Variants of an antibody Fv against a SUI1 domain-containing protein

The target is a SUI1 domain-containing protein from leotiomyceta: MSIENLKTHDPFAEADEDTGETKQAQNYIHIRIQQRNGRKTLTTVQGLPKKFDQKKILKVIKKKFACNGTIVSDTDMGEVIQLQGDQRKDVQHFLTDKEGLELSPKSIKVHGF

The starting Fv, numbered sequentially along each chain: VH: QVQLQESGPGLVKPSETLSLTCTVSGFSLTFRNHHWVRQAPGKGLEWLGVIGGIGNTNYNTPFTSRLTISVDTSKNQFSLKLSSVTAADTAVYYCARSDLGPFDHWGQGTLVTVSS VL: EIVLTQSPDFQSVTPKEKVTITCRASQSVDDNLHWYQQKPDQSPKLLIKHATTLQSGIPSRFSGSGSGTDFTLTINSLEAEDAATYYCQQDDNWPYTFGQGTKLEIK

Computed backbone of the complex, before any changes:
Amino acid sequence: MSIENLKTHDPFAEADEDTGETKQAQNYIHIRIQQRNGRKTLTTVQGLPKKFDQKKILKVIKKKFACNGTIVSDTDMGEVIQLQGDQRKDVQHFLTDKEGLELSPKSIKVHGF
Amino acid sequence: QVQLQESGPGLVKPSETLSLTCTVSGFSLTFRNHHWVRQAPGKGLEWLGVIGGIGNTNYNTPFTSRLTISVDTSKNQFSLKLSSVTAADTAVYYCARSDLGPFDHWGQGTLVTVSS
Amino acid sequence: EIVLTQSPDFQSVTPKEKVTITCRASQSVDDNLHWYQQKPDQSPKLLIKHATTLQSGIPSRFSGSGSGTDFTLTINSLEAEDAATYYCQQDDNWPYTFGQGTKLEIK
Repeated sequence: MSIENLKTHDPFAEADEDTGETKQAQNYIHIRIQQRNGRKTLTTVQGLPKKFDQKKILKVIKKKFACNGTIVSDTDMGEVIQLQGDQRKDVQHFLTDKEGLELSPKSIKVHGF
Repeated sequence: QVQLQESGPGLVKPSETLSLTCTVSGFSLTFRNHHWVRQAPGKGLEWLGVIGGIGNTNYNTPFTSRLTISVDTSKNQFSLKLSSVTAADTAVYYCARSDLGPFDHWGQGTLVTVSS
Repeated sequence: EIVLTQSPDFQSVTPKEKVTITCRASQSVDDNLHWYQQKPDQSPKLLIKHATTLQSGIPSRFSGSGSGTDFTLTINSLEAEDAATYYCQQDDNWPYTFGQGTKLEIK
């Protein structure tokens, strides 16, 4: 499956990404786990570049990792991908792999716990 | 050369556990999804479930309480256990591989008969 | 669960004729719909992936069309070796499901 099929056709999402190129602060993709009392672990993925279609990415991730997942909206963080289980290593691999999103490992923060 | 081959007992008694192994060659288990599909005699294909290379699973709804799929990367194998079998579990069992698409490689299939 | 309904269940066809098999999904699966051929006593073989893409090594007389909920497998100029059962399958969401199959016989 081509990586170009994972990108959005929304021109406003691409415009936001273009305007941030010259002044690059901390635009990290954050991969976290979330544990709740008596509940299974969730993995969250926050801060994917807006040029990517998060719904398509979630479908690919669910297929590739054989896992369940959803997208939630947050007023501060935007759309956040939530995956069942501790998928931190698999997500990091997919984001950086040549058959995935081919993102720089330096743009990704994987949080412990 | 991608190859998958099912092995295991061809006859299982009712109420016991059906146990099958798929031995793979020509690819790494770690980055592929590994499926079991069955076909009762004269019937259509039924997807049972999947295990990813690091152990995530998804099972078809009727099987969630009886089915276990596991992977052993040191032996290049993945396995199926189906507990509490009845005659309705008589079928040809296939193992199959996918990555980001359909099942592109299948085993030859093995018939398992559930009978007293 | 996404239900796939194939039509027809069975068809007897003369060689060289055009055959059309349909698959309808109970909800949209986008292009995540695949077609398999299964000959007697054999494993299924992938024919068409992602609704329209012909798998390597499959004769060009096979083609697929559709997206969303309505899909079609077409065999132009049927050959005797095409006698088989044909299945559609979706991988849009868990659990994966197959259509009930279409058995094709050649006169």

All structures and outcomes here are computed, so each verdict reflects a predicted interface and not a measured affinity.

Round 1 puts aspartate in place of light-chain Asn32, a CDR-L1 residue that hydrogen bonds to target Lys63. The predicted outcome for engagement of the target is an improvement, and this variant becomes the baseline. Asp32 forms salt bridges with target Lys59 and Lys63, which lie about a helical turn apart. Heavy-chain Leu100 and light-chain Trp94 also pick up contacts with that Lys63, while heavy-chain Val50 loses target Ala66 and heavy-chain Asp99 loses target Lys64. An acid plausibly suits the paired lysines, but with so much shifting, charge need not be the whole reason.

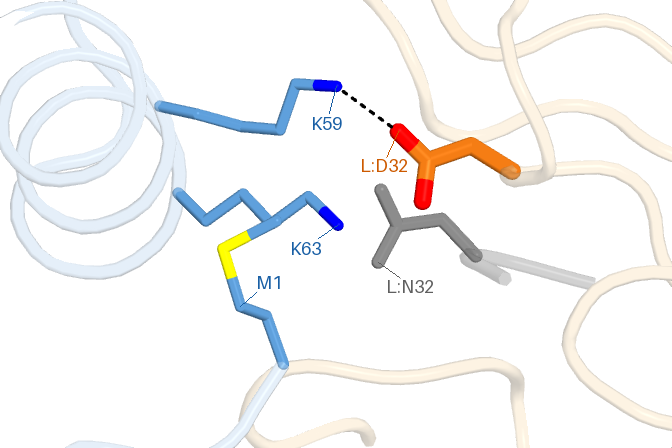
Aspartate (orange) in place of light-chain Asn32 (gray), with target Met1, Lys59 and Lys63 in blue. Only one of the repeated predictions is pictured each time, with dashes for its possible hydrogen bonds; the text counts only contacts that most of the models share.

Round 2 tries valine in place of light-chain His50, in CDR-L2, which has no consistent contact with the target. The edit is predicted to leave the Fv about equally potent at binding, and the baseline stays. Valine only grazes target Met1, so neither side chain seems to contribute much.

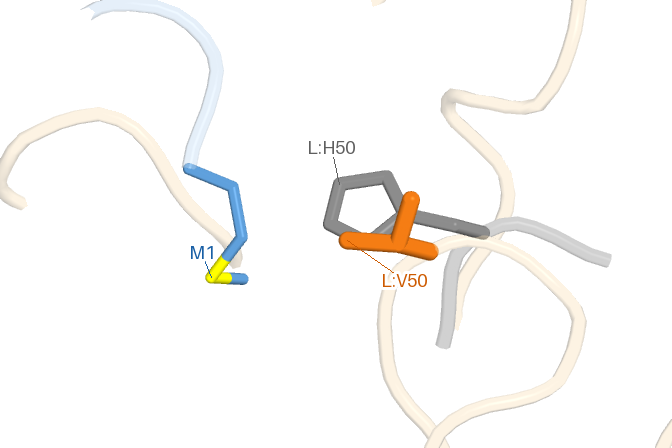
Valine in place of light-chain His50, with target Met1.

Round 3 puts phenylalanine in place of heavy-chain Leu100. This CDR-H3 leucine rests against target Val60, Lys63 and Lys64, and its backbone hydrogen bonds to that Lys63. Against the baseline, the edit is predicted to make a poorer binder, so leucine stays. The variant cannot be placed reliably on the target, leaving no new contacts to read. One possibility is that a rigid aromatic ring is too bulky for this patch of helix.

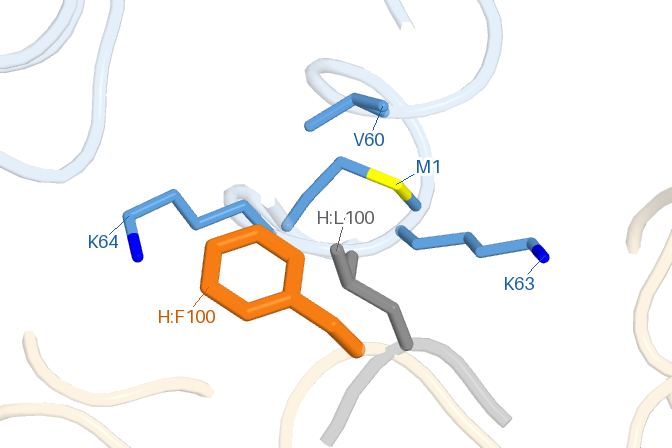
Phenylalanine in place of heavy-chain Leu100, with target Val60, Lys63 and Lys64.

Round 4 tests glutamine in place of heavy-chain Asn58, in CDR-H2, which hydrogen bonds to the backbone of target Ala66. With this edit, modelled affinity is roughly preserved, and the baseline stands. Gln58 keeps that bond, packs against the same alanine and adds a hydrogen bond to target Asn68. However, heavy-chain Leu100 loses its backbone bond to target Lys63, and light-chain Trp94 its packing there. The longer amide appears to fit, with gains and losses perhaps cancelling.

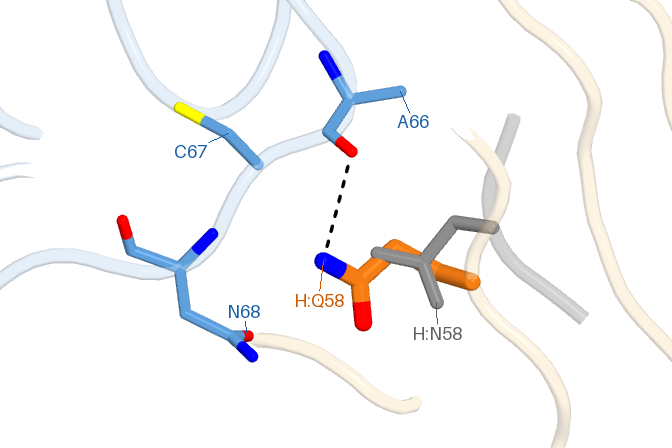
Glutamine in place of heavy-chain Asn58, with target Ala66, Cys67 and Asn68.

Round 5 puts aspartate in place of the same heavy-chain Asn58, the partner of the target's Ala66 backbone. As I read the prediction, this is a large loss for binding, and the edit is dropped. No dependable bound arrangement emerges. Aspartate is nearly the size of asparagine, which points to chemistry as the cause: an amide can donate a hydrogen bond to a backbone carbonyl, whereas a carboxylate cannot and may be repelled by it.

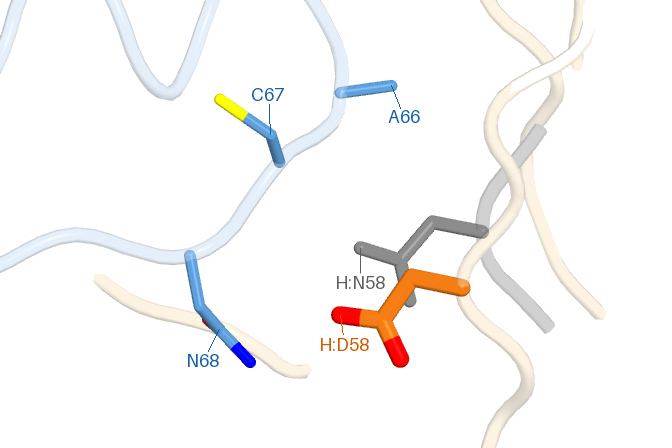
Aspartate in place of heavy-chain Asn58, with target Ala66, Cys67 and Asn68.

Round 6 tries tyrosine in place of heavy-chain Asn56. This CDR-H2 asparagine lies against target Phe65 and hydrogen bonds both to its backbone and to target Gln87. The computed call is weakened binding relative to the baseline, so asparagine stays. Tyr56 merely brushes target Phe65, Ala66 and Gln87. Contacts elsewhere come and go, including a restored salt bridge from heavy-chain Asp99 to target Lys64. The likely cost is that the large ring cannot reproduce the short amide's hydrogen bonds.

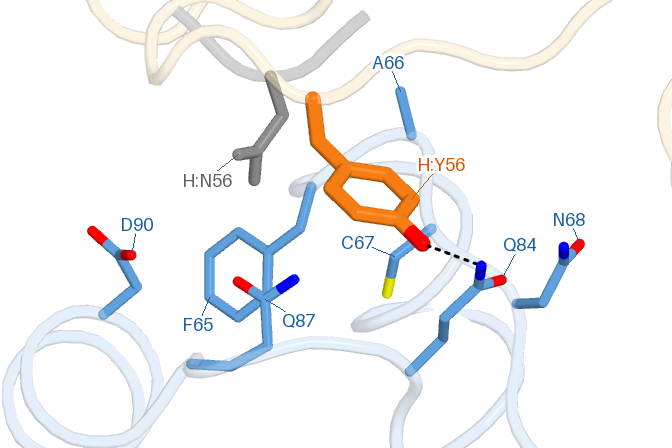
Tyrosine in place of heavy-chain Asn56, with target Phe65, Ala66, Gln87 and Asp90.

Round 7 puts leucine in place of heavy-chain Asp99, in CDR-H3, which makes only marginal contact with target Lys64 in the baseline. The predicted result for target engagement is a loss, and the edit is set aside. Leu99 skims target Lys63 and Lys64, while the backbone bond from heavy-chain Leu100 and the packing from light-chain Trp94 to that Lys63 disappear. An acid near these lysines may help through longer-range attraction even without a steady salt bridge, or it may support the loop's shape.

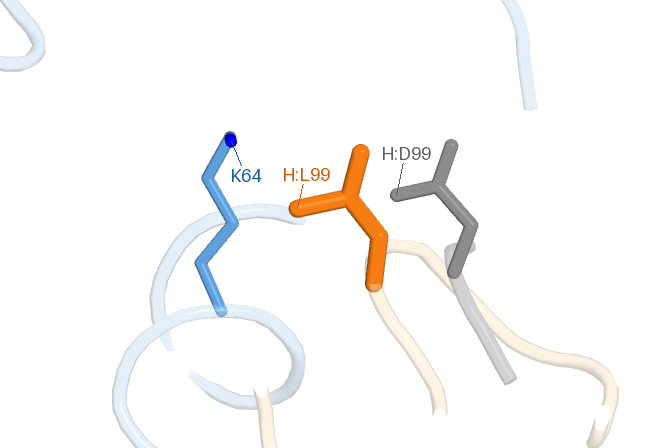
Leucine in place of heavy-chain Asp99, with target Lys64.

Round 8 tests lysine in place of heavy-chain Phe31, in CDR-H1. The ring touches target His93 in the starting design but has no stable partner in the baseline. The prediction suggests that the edit renders the Fv more potent at binding, and it is carried forward. Lys31 has no stable partner either, so direct contacts do not explain the gain. The effect may be indirect: heavy-chain Asn56, Asn58 and Asp99 gain contacts with target Ala66, Asn68 and Lys64, respectively.

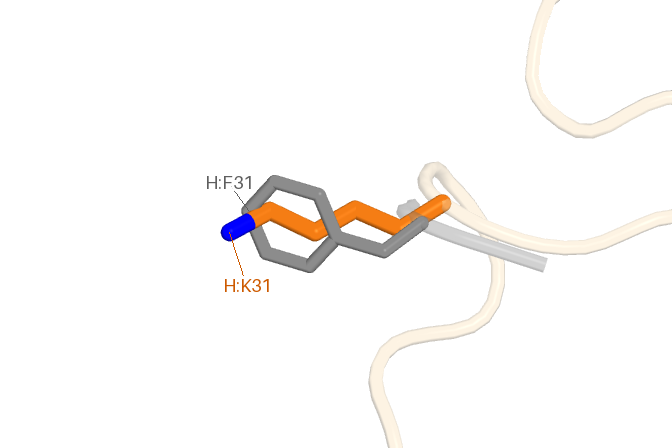
Lysine in place of heavy-chain Phe31, with no target residue near enough to be drawn.

Round 9 puts valine in place of heavy-chain Leu100, which now sits against target Val60 and Lys64. Against the baseline, the edit is predicted to leave binding essentially unchanged, and it is not kept. Valine reaches both residues and target Lys63 as well. A smaller aliphatic group seems sufficient to cover the target's valine and the hydrocarbon stems of its lysines.

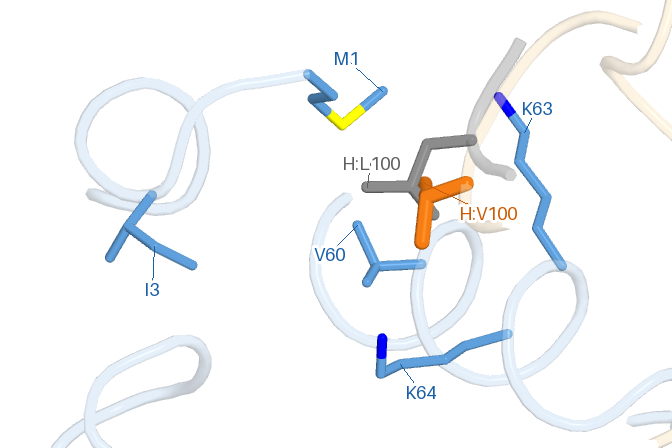
Valine in place of heavy-chain Leu100, with target Val60, Lys63 and Lys64.

Round 10 tries glutamate in place of light-chain Tyr96, a CDR-L3 residue in glancing contact with target Lys63. With this edit, predicted affinity slips, so tyrosine stays. Glu96 finds no lasting contact with the target, and the salt bridge from heavy-chain Asp99 to target Lys64 is lost. A nearby lysine evidently does not guarantee an acid a partner. The tyrosine may instead help to support the surrounding loops.

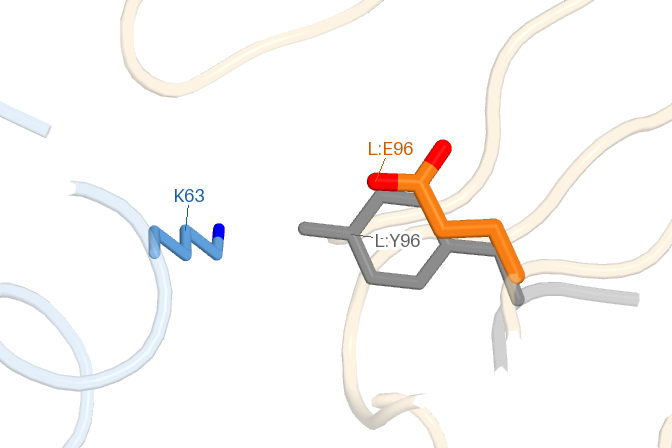
Glutamate in place of light-chain Tyr96, with target Lys63.

Round 11 puts isoleucine in place of heavy-chain Leu100, again starting from contacts with target Val60 and Lys64. I read the modelled result as a non-event for binding, and leucine remains. Isoleucine covers the same pair. Taken with valine and phenylalanine, this suggests that the site accepts branched aliphatic side chains of several shapes more readily than a large ring.

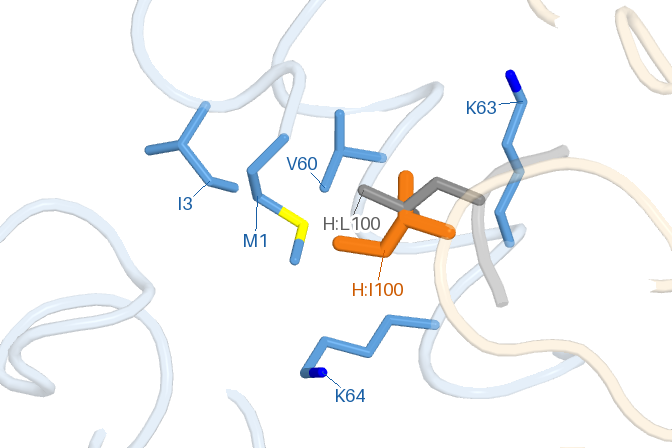
Isoleucine in place of heavy-chain Leu100, with target Val60, Lys63 and Lys64.

Round 12 tests glutamine in place of light-chain Asp32, which forms salt bridges with target Lys59 and Lys63. The predicted verdict is binding about level with the baseline, which keeps its aspartate. Gln32 trades both bridges for a hydrogen bond to target Lys63, and heavy-chain Leu100 regains its backbone bond to that lysine. A negative charge therefore seems optional here. Glutamine may offer through reach what aspartate offers through charge, although asparagine is only seen in an earlier background.

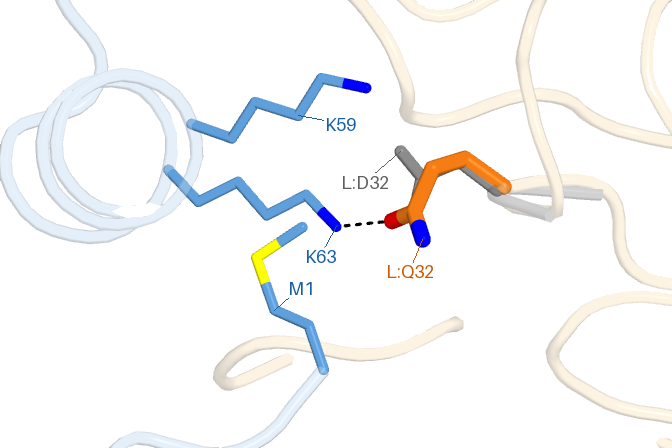
Glutamine in place of light-chain Asp32, with target Met1, Lys59 and Lys63.

Round 13 returns to glutamine in place of heavy-chain Asn58, which in the present baseline hydrogen bonds to target Asn68. The computed outcome for engagement is no real change, and asparagine stays. Gln58 holds that bond, adds one to the backbone of target Ala66 and packs against the alanine. Either amide apparently meets the need of this target loop, and extra contacts do not necessarily add predicted strength.

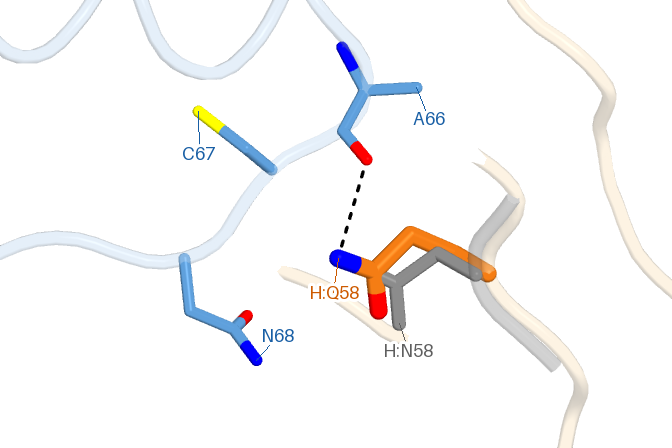
Glutamine in place of heavy-chain Asn58, with target Ala66, Cys67 and Asn68.

Round 14 puts methionine in place of light-chain Trp94. This CDR-L3 tryptophan hydrogen bonds to the backbones of target Lys62 and Cys67 and leans on target Lys62 and Ala66. The edited Fv is expected to be about as potent at binding as the baseline, which stands. Met94 still meets target Ala66, and its backbone bonds to target Asn68. Light-chain Asp31 gains a salt bridge to target Lys59 and light-chain Asp92 a backbone bond to target Lys62, while some CDR-H2 contacts lapse. A flexible hydrophobic side chain, helped by its neighbours, may compensate for the missing ring.

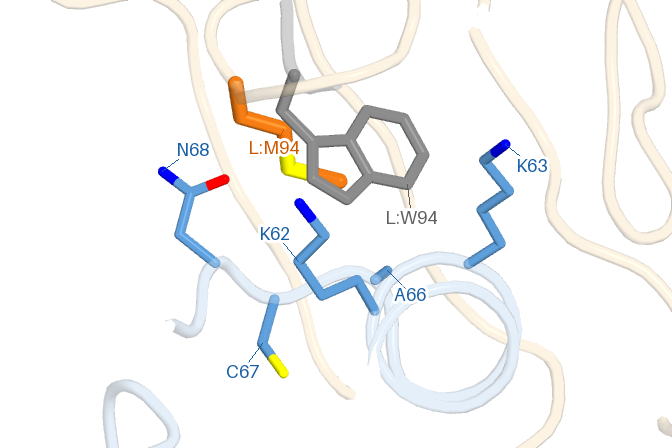
Methionine in place of light-chain Trp94, with target Lys62, Ala66, Cys67 and Asn68.

Round 15 tries threonine in place of heavy-chain Gly52, in CDR-H2, which scarcely reaches target Ala66. Against the baseline, the edit is predicted to make a better binder, and it is carried forward. Thr52 packs against that alanine, probably filling space that glycine leaves empty. Heavy-chain Lys31 now forms a salt bridge with target Glu99, and heavy-chain Asn56 switches its hydrogen bond from target Gln87 to Asp90. Heavy-chain Leu100 recovers its backbone bond to target Lys63, while heavy-chain Asn58 lets go of target Asn68. This wider adjustment may contribute too.

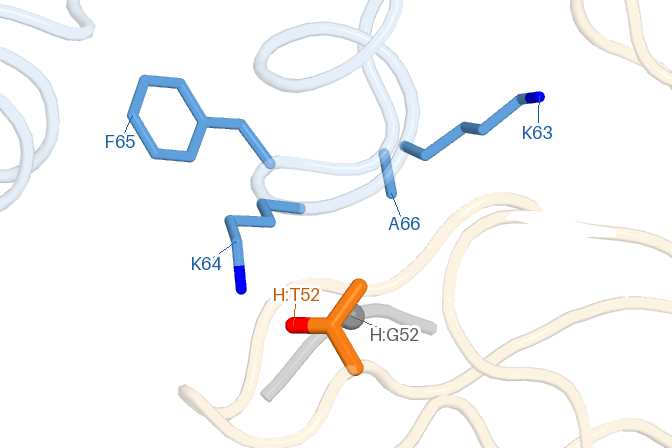
Threonine in place of heavy-chain Gly52, with target Lys63, Lys64, Phe65 and Ala66.

Round 16 puts glutamine in place of heavy-chain Thr52, which sits against target Ala66. On my reading of the model, this is a large loss for binding, and threonine stays. Gln52 lies against target Phe65 instead, and heavy-chain Ile54 loses its contact with that residue. The links from heavy-chain Lys31 to target Glu99 and from heavy-chain Asn56 to target Asp90 also break, though other polar contacts form. The longer side chain probably overfills the space and displaces its neighbours.

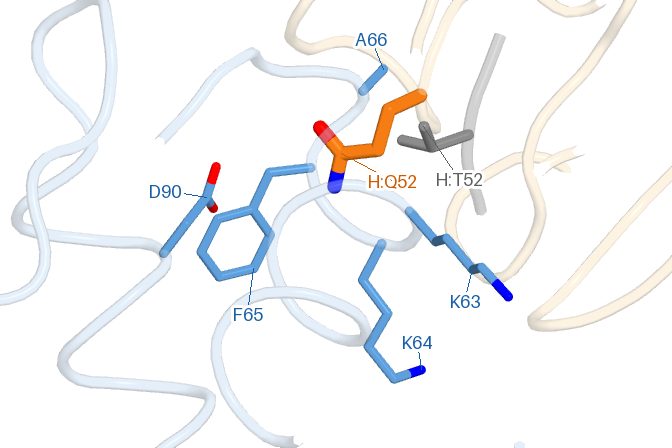
Glutamine in place of heavy-chain Thr52, with target Phe65, Ala66 and Asp90.

Round 17 tests asparagine in place of light-chain Asp30, a CDR-L1 residue that forms a salt bridge with target Lys59. With this edit, computed affinity holds about steady, and the baseline is retained. Asn30 makes no persistent contact with the target. The bridge seems dispensable, perhaps because light-chain Asp32 still pairs with the same lysine.

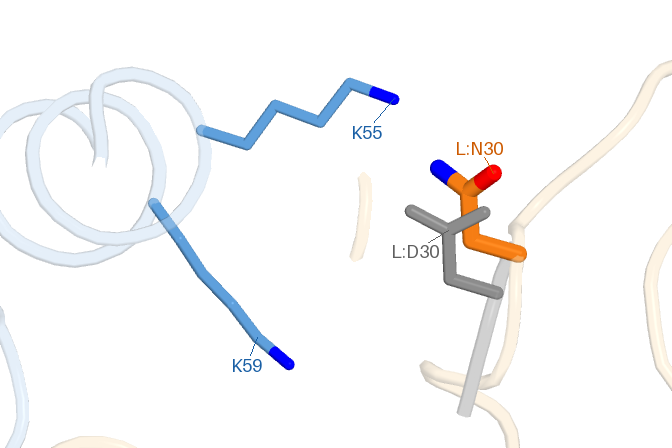
Asparagine in place of light-chain Asp30, with target Lys55 and Lys59.

Round 18 puts methionine in place of heavy-chain Ile54, in CDR-H2, which rests on target Phe65. The modelled call is binding much the same as the baseline, so isoleucine stays. Met54 keeps that contact and extends to target Lys64 and Asp90, while light-chain Asn93 gains a hydrogen bond to target Lys62. Either hydrophobic side chain appears adequate beside the phenylalanine, with little benefit from the longer reach.

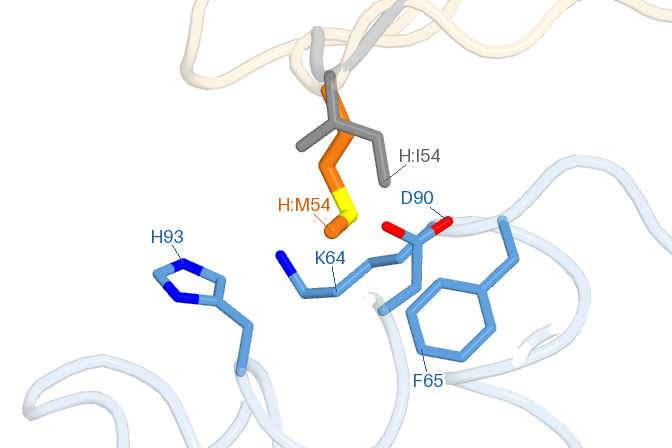
Methionine in place of heavy-chain Ile54, with target Lys64, Phe65, Asp90 and His93.

The best design overall is the baseline set in round 15, which is predicted to bind far better than the start and has a confidently modelled interface. It carries aspartate in place of light-chain Asn32, lysine in place of heavy-chain Phe31 and threonine in place of heavy-chain Gly52.

Its sequence is: VH: QVQLQESGPGLVKPSETLSLTCTVSGFSLTKRNHHWVRQAPGKGLEWLGVITGIGNTNYNTPFTSRLTISVDTSKNQFSLKLSSVTAADTAVYYCARSDLGPFDHWGQGTLVTVSS VL: EIVLTQSPDFQSVTPKEKVTITCRASQSVDDDLHWYQQKPDQSPKLLIKHATTLQSGIPSRFSGSGSGTDFTLTINSLEAEDAATYYCQQDDNWPYTFGQGTKLEIK

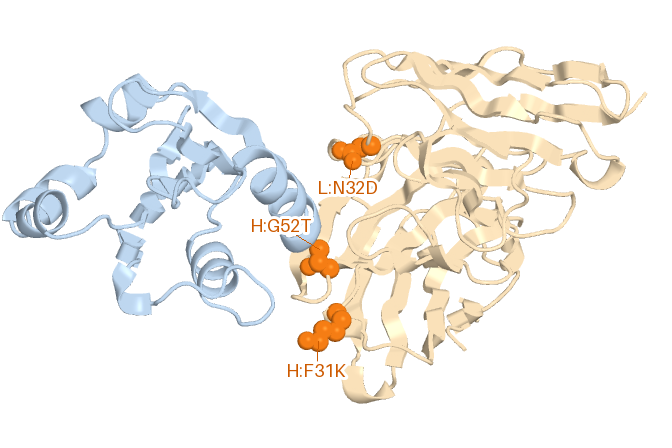
The whole final complex, with the target pale blue, the binder pale orange and the side chains that differ from the start as orange spheres.

Along the target's lysine-rich helix, the predictions favor acidic and polar partners beside a modest hydrophobic contact. Light-chain Asp30, Asp32 and Asp91 between them pair with target Lys59 and Lys63, although asparagine at light-chain 30 or glutamine at light-chain 32 is tolerated singly. Heavy-chain 100 suits leucine, valine or isoleucine against target Val60 and Lys64. Heavy-chain Asn33 bonds to the backbone of target Lys63 but, like light-chain Asp91, is untested.

Around target Phe65 to Asn68, the predictions favor close fit and hydrogen bonds to the backbone. That means a compact threonine at heavy-chain 52, isoleucine or methionine at heavy-chain 54, asparagine at heavy-chain 56, either amide at heavy-chain 58, and tryptophan or methionine at light-chain 94. Lysine is preferred to phenylalanine at heavy-chain 31, where it can reach target Glu99.

The predictions weigh most heavily against aspartate at heavy-chain 58 and the long glutamine at heavy-chain 52. They also disfavor the aromatic rings tried at heavy-chain 56 and 100, leucine in place of heavy-chain Asp99, and glutamate in place of light-chain Tyr96.